The target is the chemotaxis phosphatase CheX-like domain-containing protein from bacteria.

Target sequence: MLNSVKEAAENFCTHQIGASCEIKEAPTDKRTLIAYIDIQAQDGSKNRIYIASDNDFMQRVSKLFLEEDKSNENTLKDMTLETANLIVGSAKVIAEELGMPYTIGTPHFEKIGMFDFDYDELKVIYIDNDELIIAIKELDV

Starting minibinder sequence: SLEEALAEIERHFRNGYLDQRQVPFITAYLREQIAELEAEGSSDARERIARKRAVIERLGELLERSPEWHRERREEALRAAQ

Backbone model:
């Protein structure tokens, strides 16, 4: 289940953005746009999937989907939510192929700031100096 | 240019993260979110709905150019050239 989200996030960055990606396991102090989606497996377990990125990373996403070369921050906040939708939605298809279906909640924009949330797993993907954080936190139900 | 940007995106899609199963599911999921936004009627709902529809449209365009489709067509062209 959680590996499906990691695979989807890496595939999105590698294949859709199409840049050389560096992966690290610790966040930086960078100002990020932060969103999350909660998912729930059939056994009742819940996980929070955080997506956090700097504005320049989301500008790449905005160019991809909206054809905008320069976007205001409200647009980039929306693109953060849409990136969460894409990664978690793609991960659901992968998880269903493995016999581990889950339901996807509504995306929520959390805040703009340093990523300082608790997590069980985290990856940071860079394209040049542009940063995307994907973090997974198991929630108590 | 826009045409050049689209061509670059298409080259990056050709080894396909998004396929025939993922795009229809994500599209349906986004349409559910659009319906919720329409029911809520918040002041920013129109802009958010428009952006989601643009994402849906772009996903459909990118699906038509999936890497599996392009790989198969390239292999067919190479065989035909022999």
């Amino acid at each position: 289940m959680l590996n499906s989200v990691k695979e989807a996030a890496e595939n999105f960055c590698t294949h859709q953005i199409g840049a050389s990606c560096e992966i690290k396991e610790a966040p930086t102090d960078k100002r990020t746009l932060i969103a999350y989606i909660d998912i729930q497996a059939q056994d009742g377990s819940k996980n929070r999937i955080y997506i956090a990125s700097d504005n320049d990373f989301m500008q790449r996403v905005s160019k991809l989907f909206l054809e905008e070369d320069k976007s205001n921050e409200n647009t980039l906040k929306d693109m953060t939510l849409e990136t969460a939708n894409l990664i978690v939605g793609s991960a659901k298809v992968i998880a269903e192929e493995l016999g581990m279906p889950y339901t996807i909640g509504t995306p929520h924009f959390e805040k703009i700031g340093m990523f300082d949330f608790d997590y069980d797993e985290l990856k940071v993907i860079y394209i040049d100096n542009d940063e995307l954080i994907i973090a997974i936190k198991e929630l108590d139900v | 240019s826009l045409e050049e940007a689209l061509a670059e995106i298409e080259r990056h899609f050709r080894n396909g993260y998004l396929d025939q199963r993922q795009v229809p599911f994500i599209t349906a999921y986004l349409r559910e979110q659009i319906a919720e936004l329409e029911a809520e009627g918040s002041s920013d709902a129109r802009e958010r709905i428009a952006r989601k529809r643009a994402v849906i449209e772009r996903l459909g365009e990118l699906l038509e150019r999936s890497p599996e489709w392009h790989r198969e067509r390239r292999e067919e062209a190479l065989r035909a050239a022999q």

All structures and changes in binding here are computed predictions, not measurements.

The first step substitutes Y17→F and L59→D in the binder, and the predicted effect is negative. Y17 has no stable partner, whereas L59 rests against target F65 and L86. The variant cannot be placed reliably. A carboxylate in that hydrophobic patch is the likelier problem, although the substitutions are not separated.

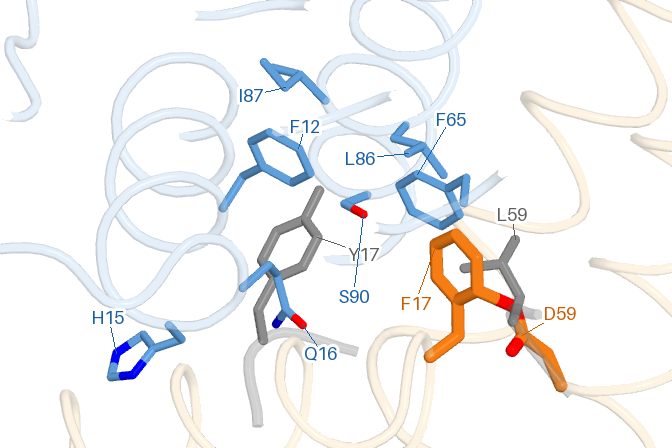
Y17→F and L59→D near target Q16, F65 and L86, with old side chains gray, new ones orange and target residues blue. The close-ups each come from a single predicted structure, whose polar contacts are dashed; the text counts only contacts that most of the models share.

Back on the starting sequence, R48→Q has a negative predicted effect. The arginine only grazes target D78 and L81, yet without it no dependable complex emerges. Its charge may help near D78 in this background, but such light contacts explain little.

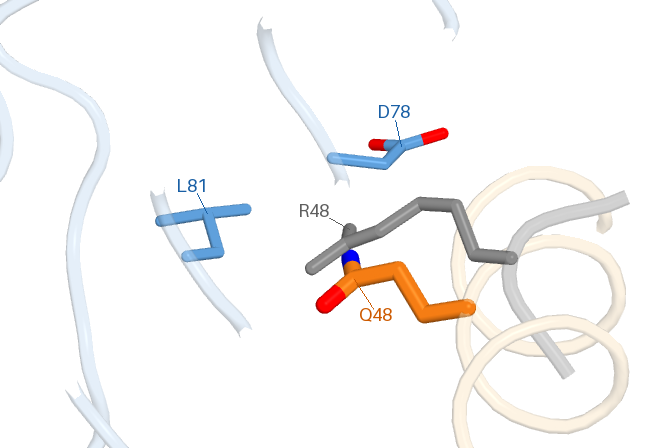
R48→Q beside target D78 and L81.

For H12→E with R21→W, the prediction is negative. Binder H12 holds no lasting contact, while R21 lies against target E97 and forms a salt bridge with it. Tryptophan cannot supply that charge, a plausible cost, but the variant's position is uncertain and the added glutamate could also contribute.

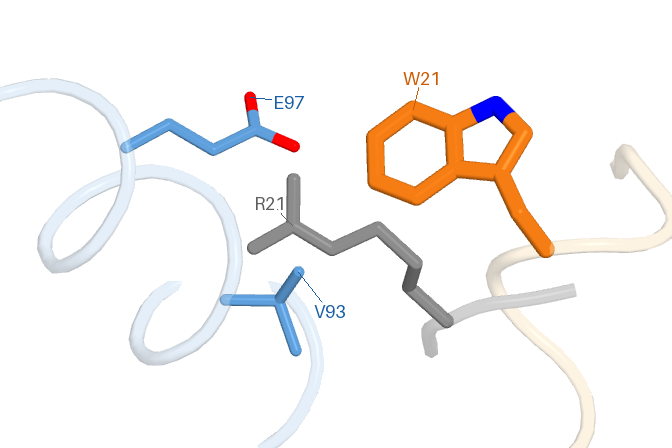
R21→W with target V93 and E97.

Exchanging two basic residues, R51→K and K52→R, gives a negative predicted effect. R51 hydrogen-bonds to target T75 and forms a salt bridge with D78, packing against both, while binder K52 pairs with target E82. The new contacts cannot be assigned with confidence. Since charge is conserved, side-chain reach and shape presumably matter at one or both sites.

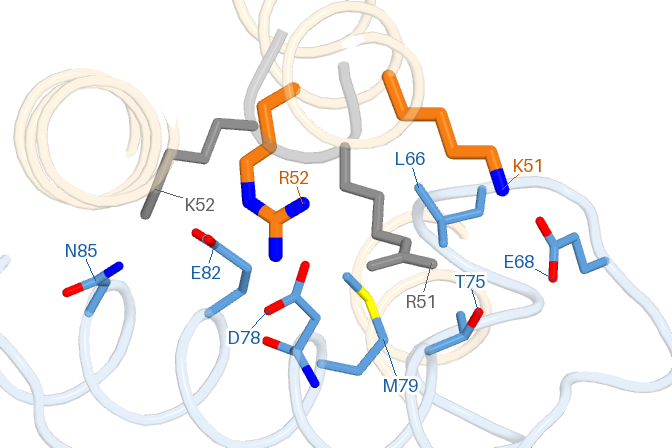
R51→K and K52→R facing target T75, D78 and E82.

The next step combines Y17→V, Q22→N, R58→K and L62→K, and its predicted effect is about neutral. In a shifted pose, position 17 stays unengaged and N22 keeps the packing on target S90 and V93. K58 retains target F65 and E67 but loses the hydrogen bond to the L64 backbone. Position 62, formerly just brushing target L64, now bonds to the backbone of target H15 and packs against Q16. Gains and losses may cancel, and the parent sequence, the best so far, stays unchanged.

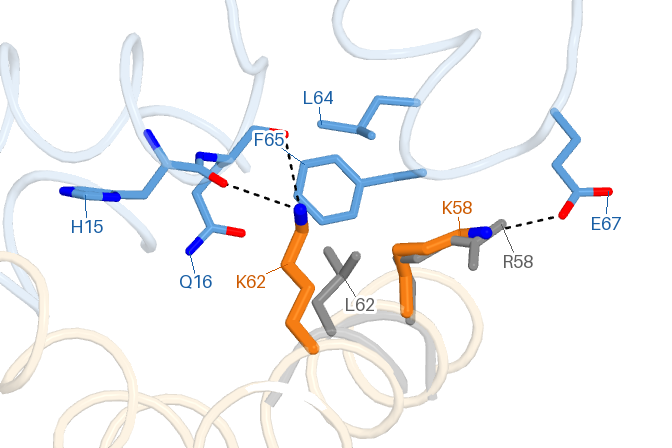
R58→K and L62→K among target H15, Q16, L64, F65 and E67.

Together, H12→Q, F13→V, Y17→K and A54→R come out negative in the prediction. Beforehand, F13 leans on target Q16, A54 skims target F65 and L66, and the other two lack steady partners. No trustworthy arrangement is found afterwards. Lost aromatic packing or a bulky charge beside hydrophobic residues could each be responsible.

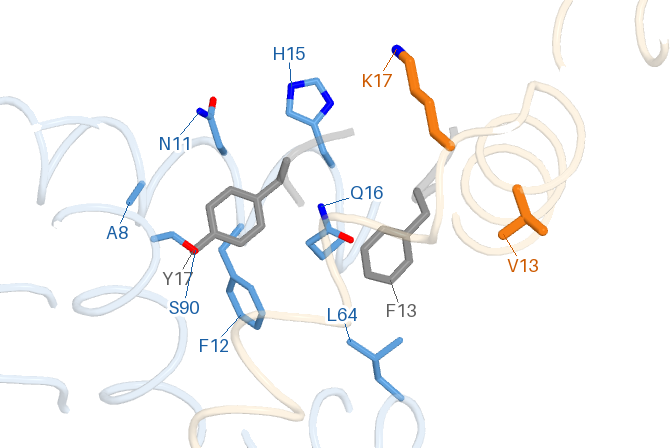
F13→V and Y17→K near target N11, F12, H15 and Q16.

Pairing Y17→F with R51→N leaves predicted binding essentially unchanged. The binder sits differently, with the previously unengaged position 17 now against target N85 and I104, while N51 gives up the arginine's hold on target T75 and D78. This looks like an alternative fit of similar quality, so it says little about R51 in the original pose. Neither substitution is kept.

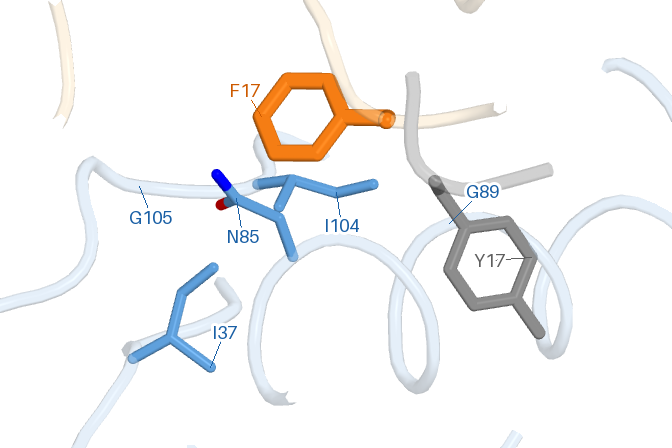
Y17→F with target N85, G89 and I104.

With Y29→M alone, the predicted effect is positive, and the variant becomes the parent sequence. Methionine preserves the tyrosine's packing on target N85 and I104 but drops its hydrogen bond to the G105 backbone. The pose adjusts, and binder Q33 leaves target P107. Lost contacts do not explain a gain; perhaps the slimmer, flexible side chain lets the first helix settle more comfortably.

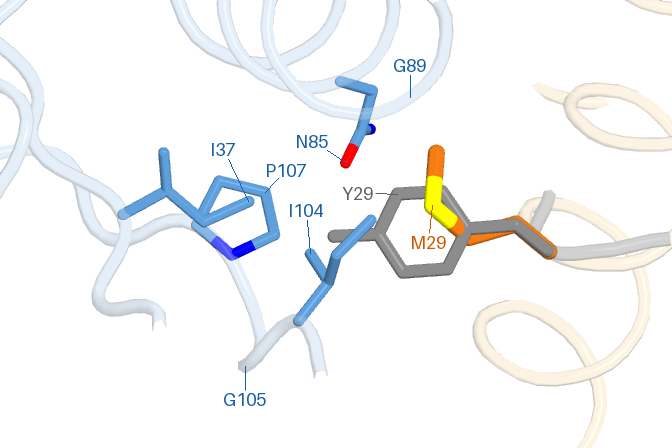
Y29→M beside target N85, I104, G105 and P107.

Adding R31→E and D44→R has a positive predicted effect, and both are carried forward. Position 31 has no regular partner in either form. At 44, an unengaged aspartate becomes an arginine that forms a salt bridge with target D78. As the binder shifts, its R21 gains packing on target V93 and its K52 on target E82. Better charge matching is a reasonable reading, though the gain belongs to the pair.

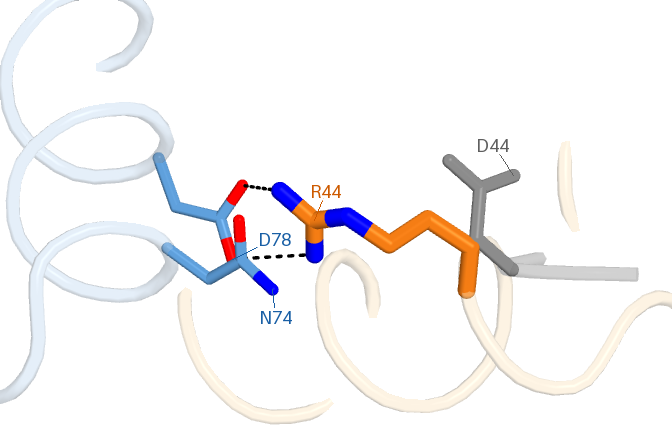
D44→R near target N74 and D78.

The predicted effect of M29→F with E57→A is strongly negative. M29 lies on target N85 and I104, E57 makes no persistent contact, and the variant has no well-defined placement. A rigid ring may fit poorly at 29, consistent with methionine outperforming tyrosine, but a contribution from E57→A cannot be excluded.

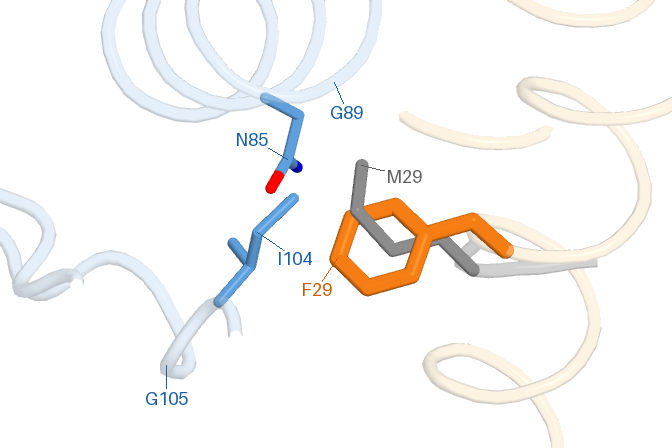
M29→F with target N85, G89, I104 and G105.

A step combining F13→Y, Y17→T, I34→M and R48→Q is predicted to be positive, and all four enter the parent sequence. Position 13 trades a glancing contact with target F12 for one with N11, while binder positions 17 and 34 remain unengaged. Q48 still grazes target D78 and L81 but no longer P107. These contacts do not account for the gain. R48→Q was unfavorable alone, so either its cost is outweighed or the new background, which includes R44, tolerates it.

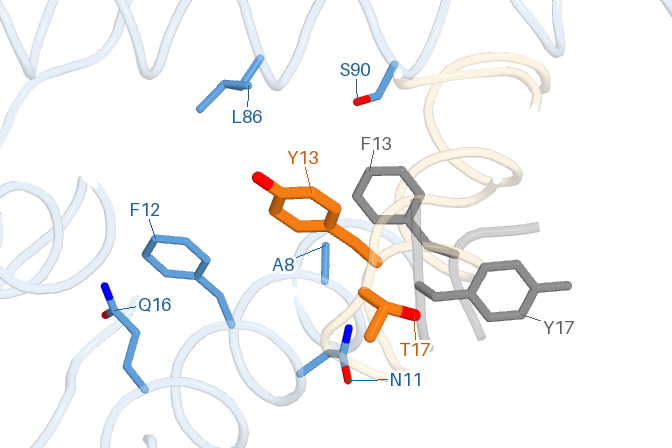
F13→Y and Y17→T near target N11, F12, Q16 and S90.

Near the binder's N-terminus, L2→W and A7→H produce a negative predicted effect. The leucine's faint contact with target M100 disappears, position 7 has no steady partner before or after, and the pose moves. So small a change in contacts leaves the cause unclear.

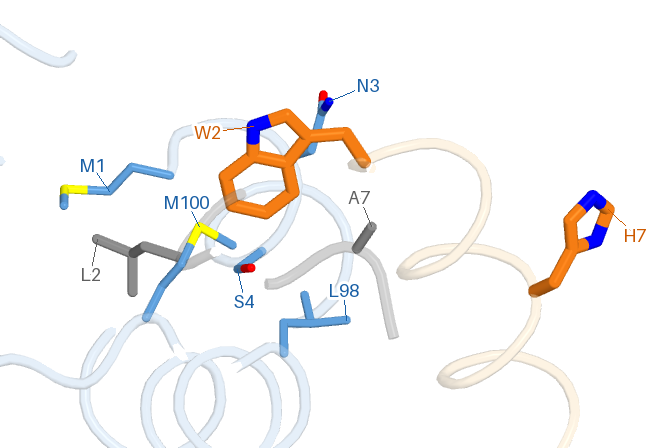
L2→W and A7→H with target M1, S4, L98 and M100.

L2→Y by itself is roughly neutral in the prediction and is not retained. Tyrosine also loses the light touch on target M100, again with a shift in pose. That contact therefore seems dispensable, and its loss alone is unlikely to explain the previous result.

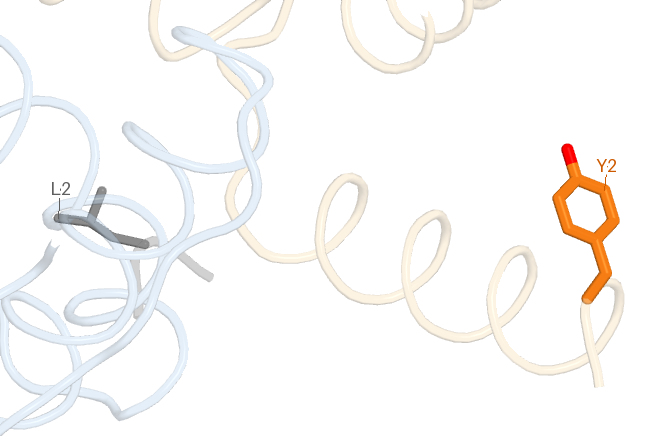
L2→Y, with no target residue near enough to be drawn.

For Q48→H, the predicted effect is negative. Where glutamine merely brushes target D78 and L81, histidine packs against both and hydrogen-bonds to E82. The binder moves, bringing its V55 onto target M79. The extra contacts do not explain the decline, though accommodating the ring may disturb the fit elsewhere.

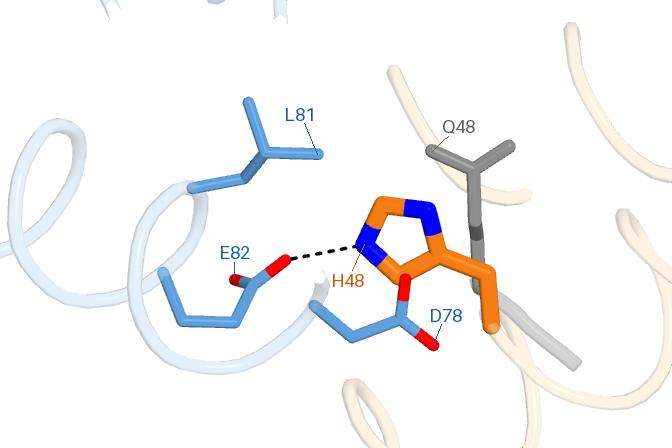
Q48→H beside target D78, L81 and E82.

Substituting A7→R, Q48→A, L62→F and W69→F has a negative predicted effect. A48 keeps only a slight contact with target D78, position 62 goes from skimming target L64 to skimming Q16, and binder positions 7 and 69 stay unengaged. The shifted pose brings binder T17 against target H15. None of these changes stands out as the cause.

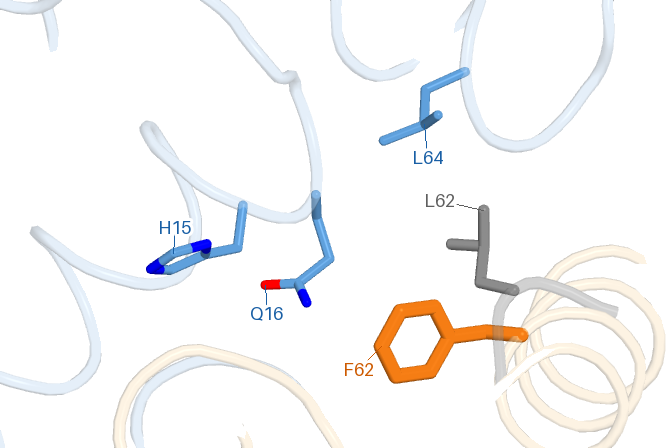
L62→F near target H15, Q16 and L64.

N15→Q and D19→E each lengthen a side chain by one methylene, and the predicted effect is positive. Q15 hydrogen-bonds to target N11, which the asparagine hardly reached. E19 packs against and hydrogen-bonds to target H15, where the aspartate had no stable partner. With the accompanying shift, binder L18, V55 and W69 gain packing on target I94, L86 and H15 respectively, and a close approach between the like charges of binder E61 and target E67 is relieved. Added reach plausibly helps, and both substitutions are kept.

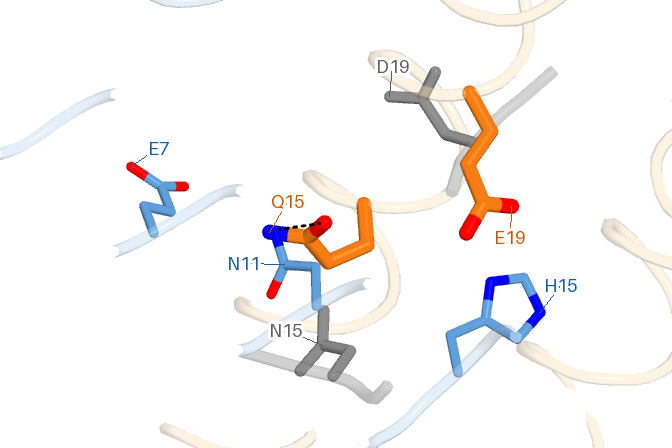
N15→Q and D19→E with target E7, N11 and H15.

When R21→L is combined with R44→T, the predicted effect is strongly negative. L21 still rests on target V93 but loses the packing and salt bridge with E97, and T44 loses the bridge to target D78. Elsewhere, binder R14 loses its bridge to target E7, binder Q22 its bond to the target S90 backbone, and binder K52 its packing on target E82. Removing a charged anchor from each helix probably loosens the wider interface, though their shares are unknown.

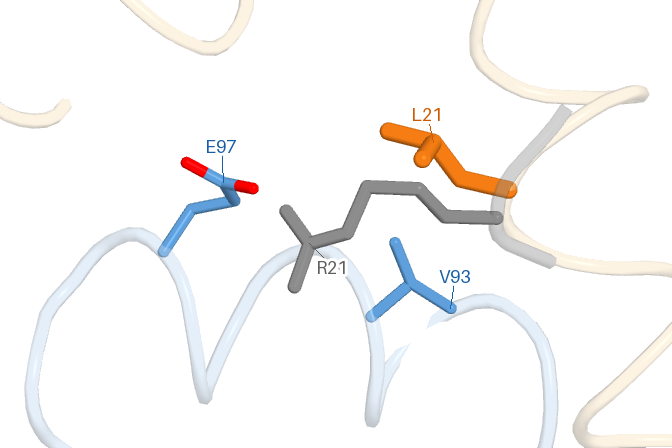
R21→L beside target V93 and E97.

The best design overall carries F13→Y, N15→Q, Y17→T, D19→E, Y29→M, R31→E, I34→M, D44→R and R48→Q, and is predicted to bind far better than the start.

Final sequence: SLEEALAEIERHYRQGTLEQRQVPFITAMLEEQMAELEAEGSSRAREQIARKRAVIERLGELLERSPEWHRERREEALRAAQ

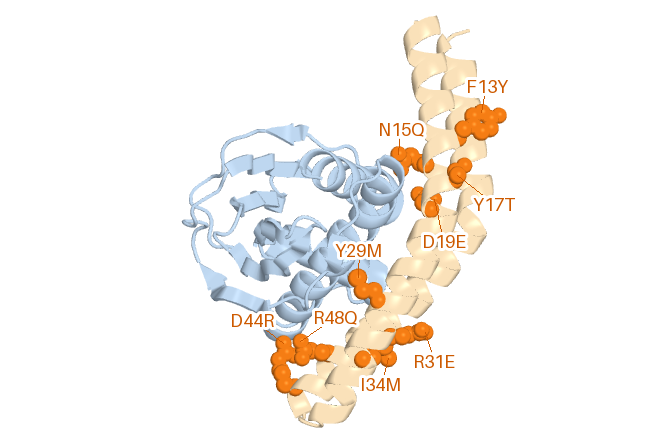
The whole final complex, with the target pale blue, the binder pale orange and side chains that differ from the start as orange spheres.

The predictions favor a largely hydrophobic center supplied by both binder helices. On the first, F25, I26, M29 and L30 cover the target surface running from N85 to V93, together with I104. On the second, V55 and L59 cover target F65 and L86. Flexible methionine is preferred to tyrosine at 29, the only gain traced to a single substitution.

Around that center, the favored design sets long basic side chains against target acids: binder R14 with target E7, R21 with E97, R44 and R51 with D78, and K52 with E82. Polar side chains with sufficient reach add hydrogen bonds: binder Q15 to target N11, E19 to H15, Q33 to N85, and Q22 and R58 to the backbones of S90 and L64.

The predictions argue against histidine at binder position 48 and, from combined substitutions only, against a charge at 59, phenylalanine at 29, exchanging the basic residues at 51 and 52, and removing the arginines at 21 and 44. On this target they favor matched charge and a comfortable fit over simply adding contacts.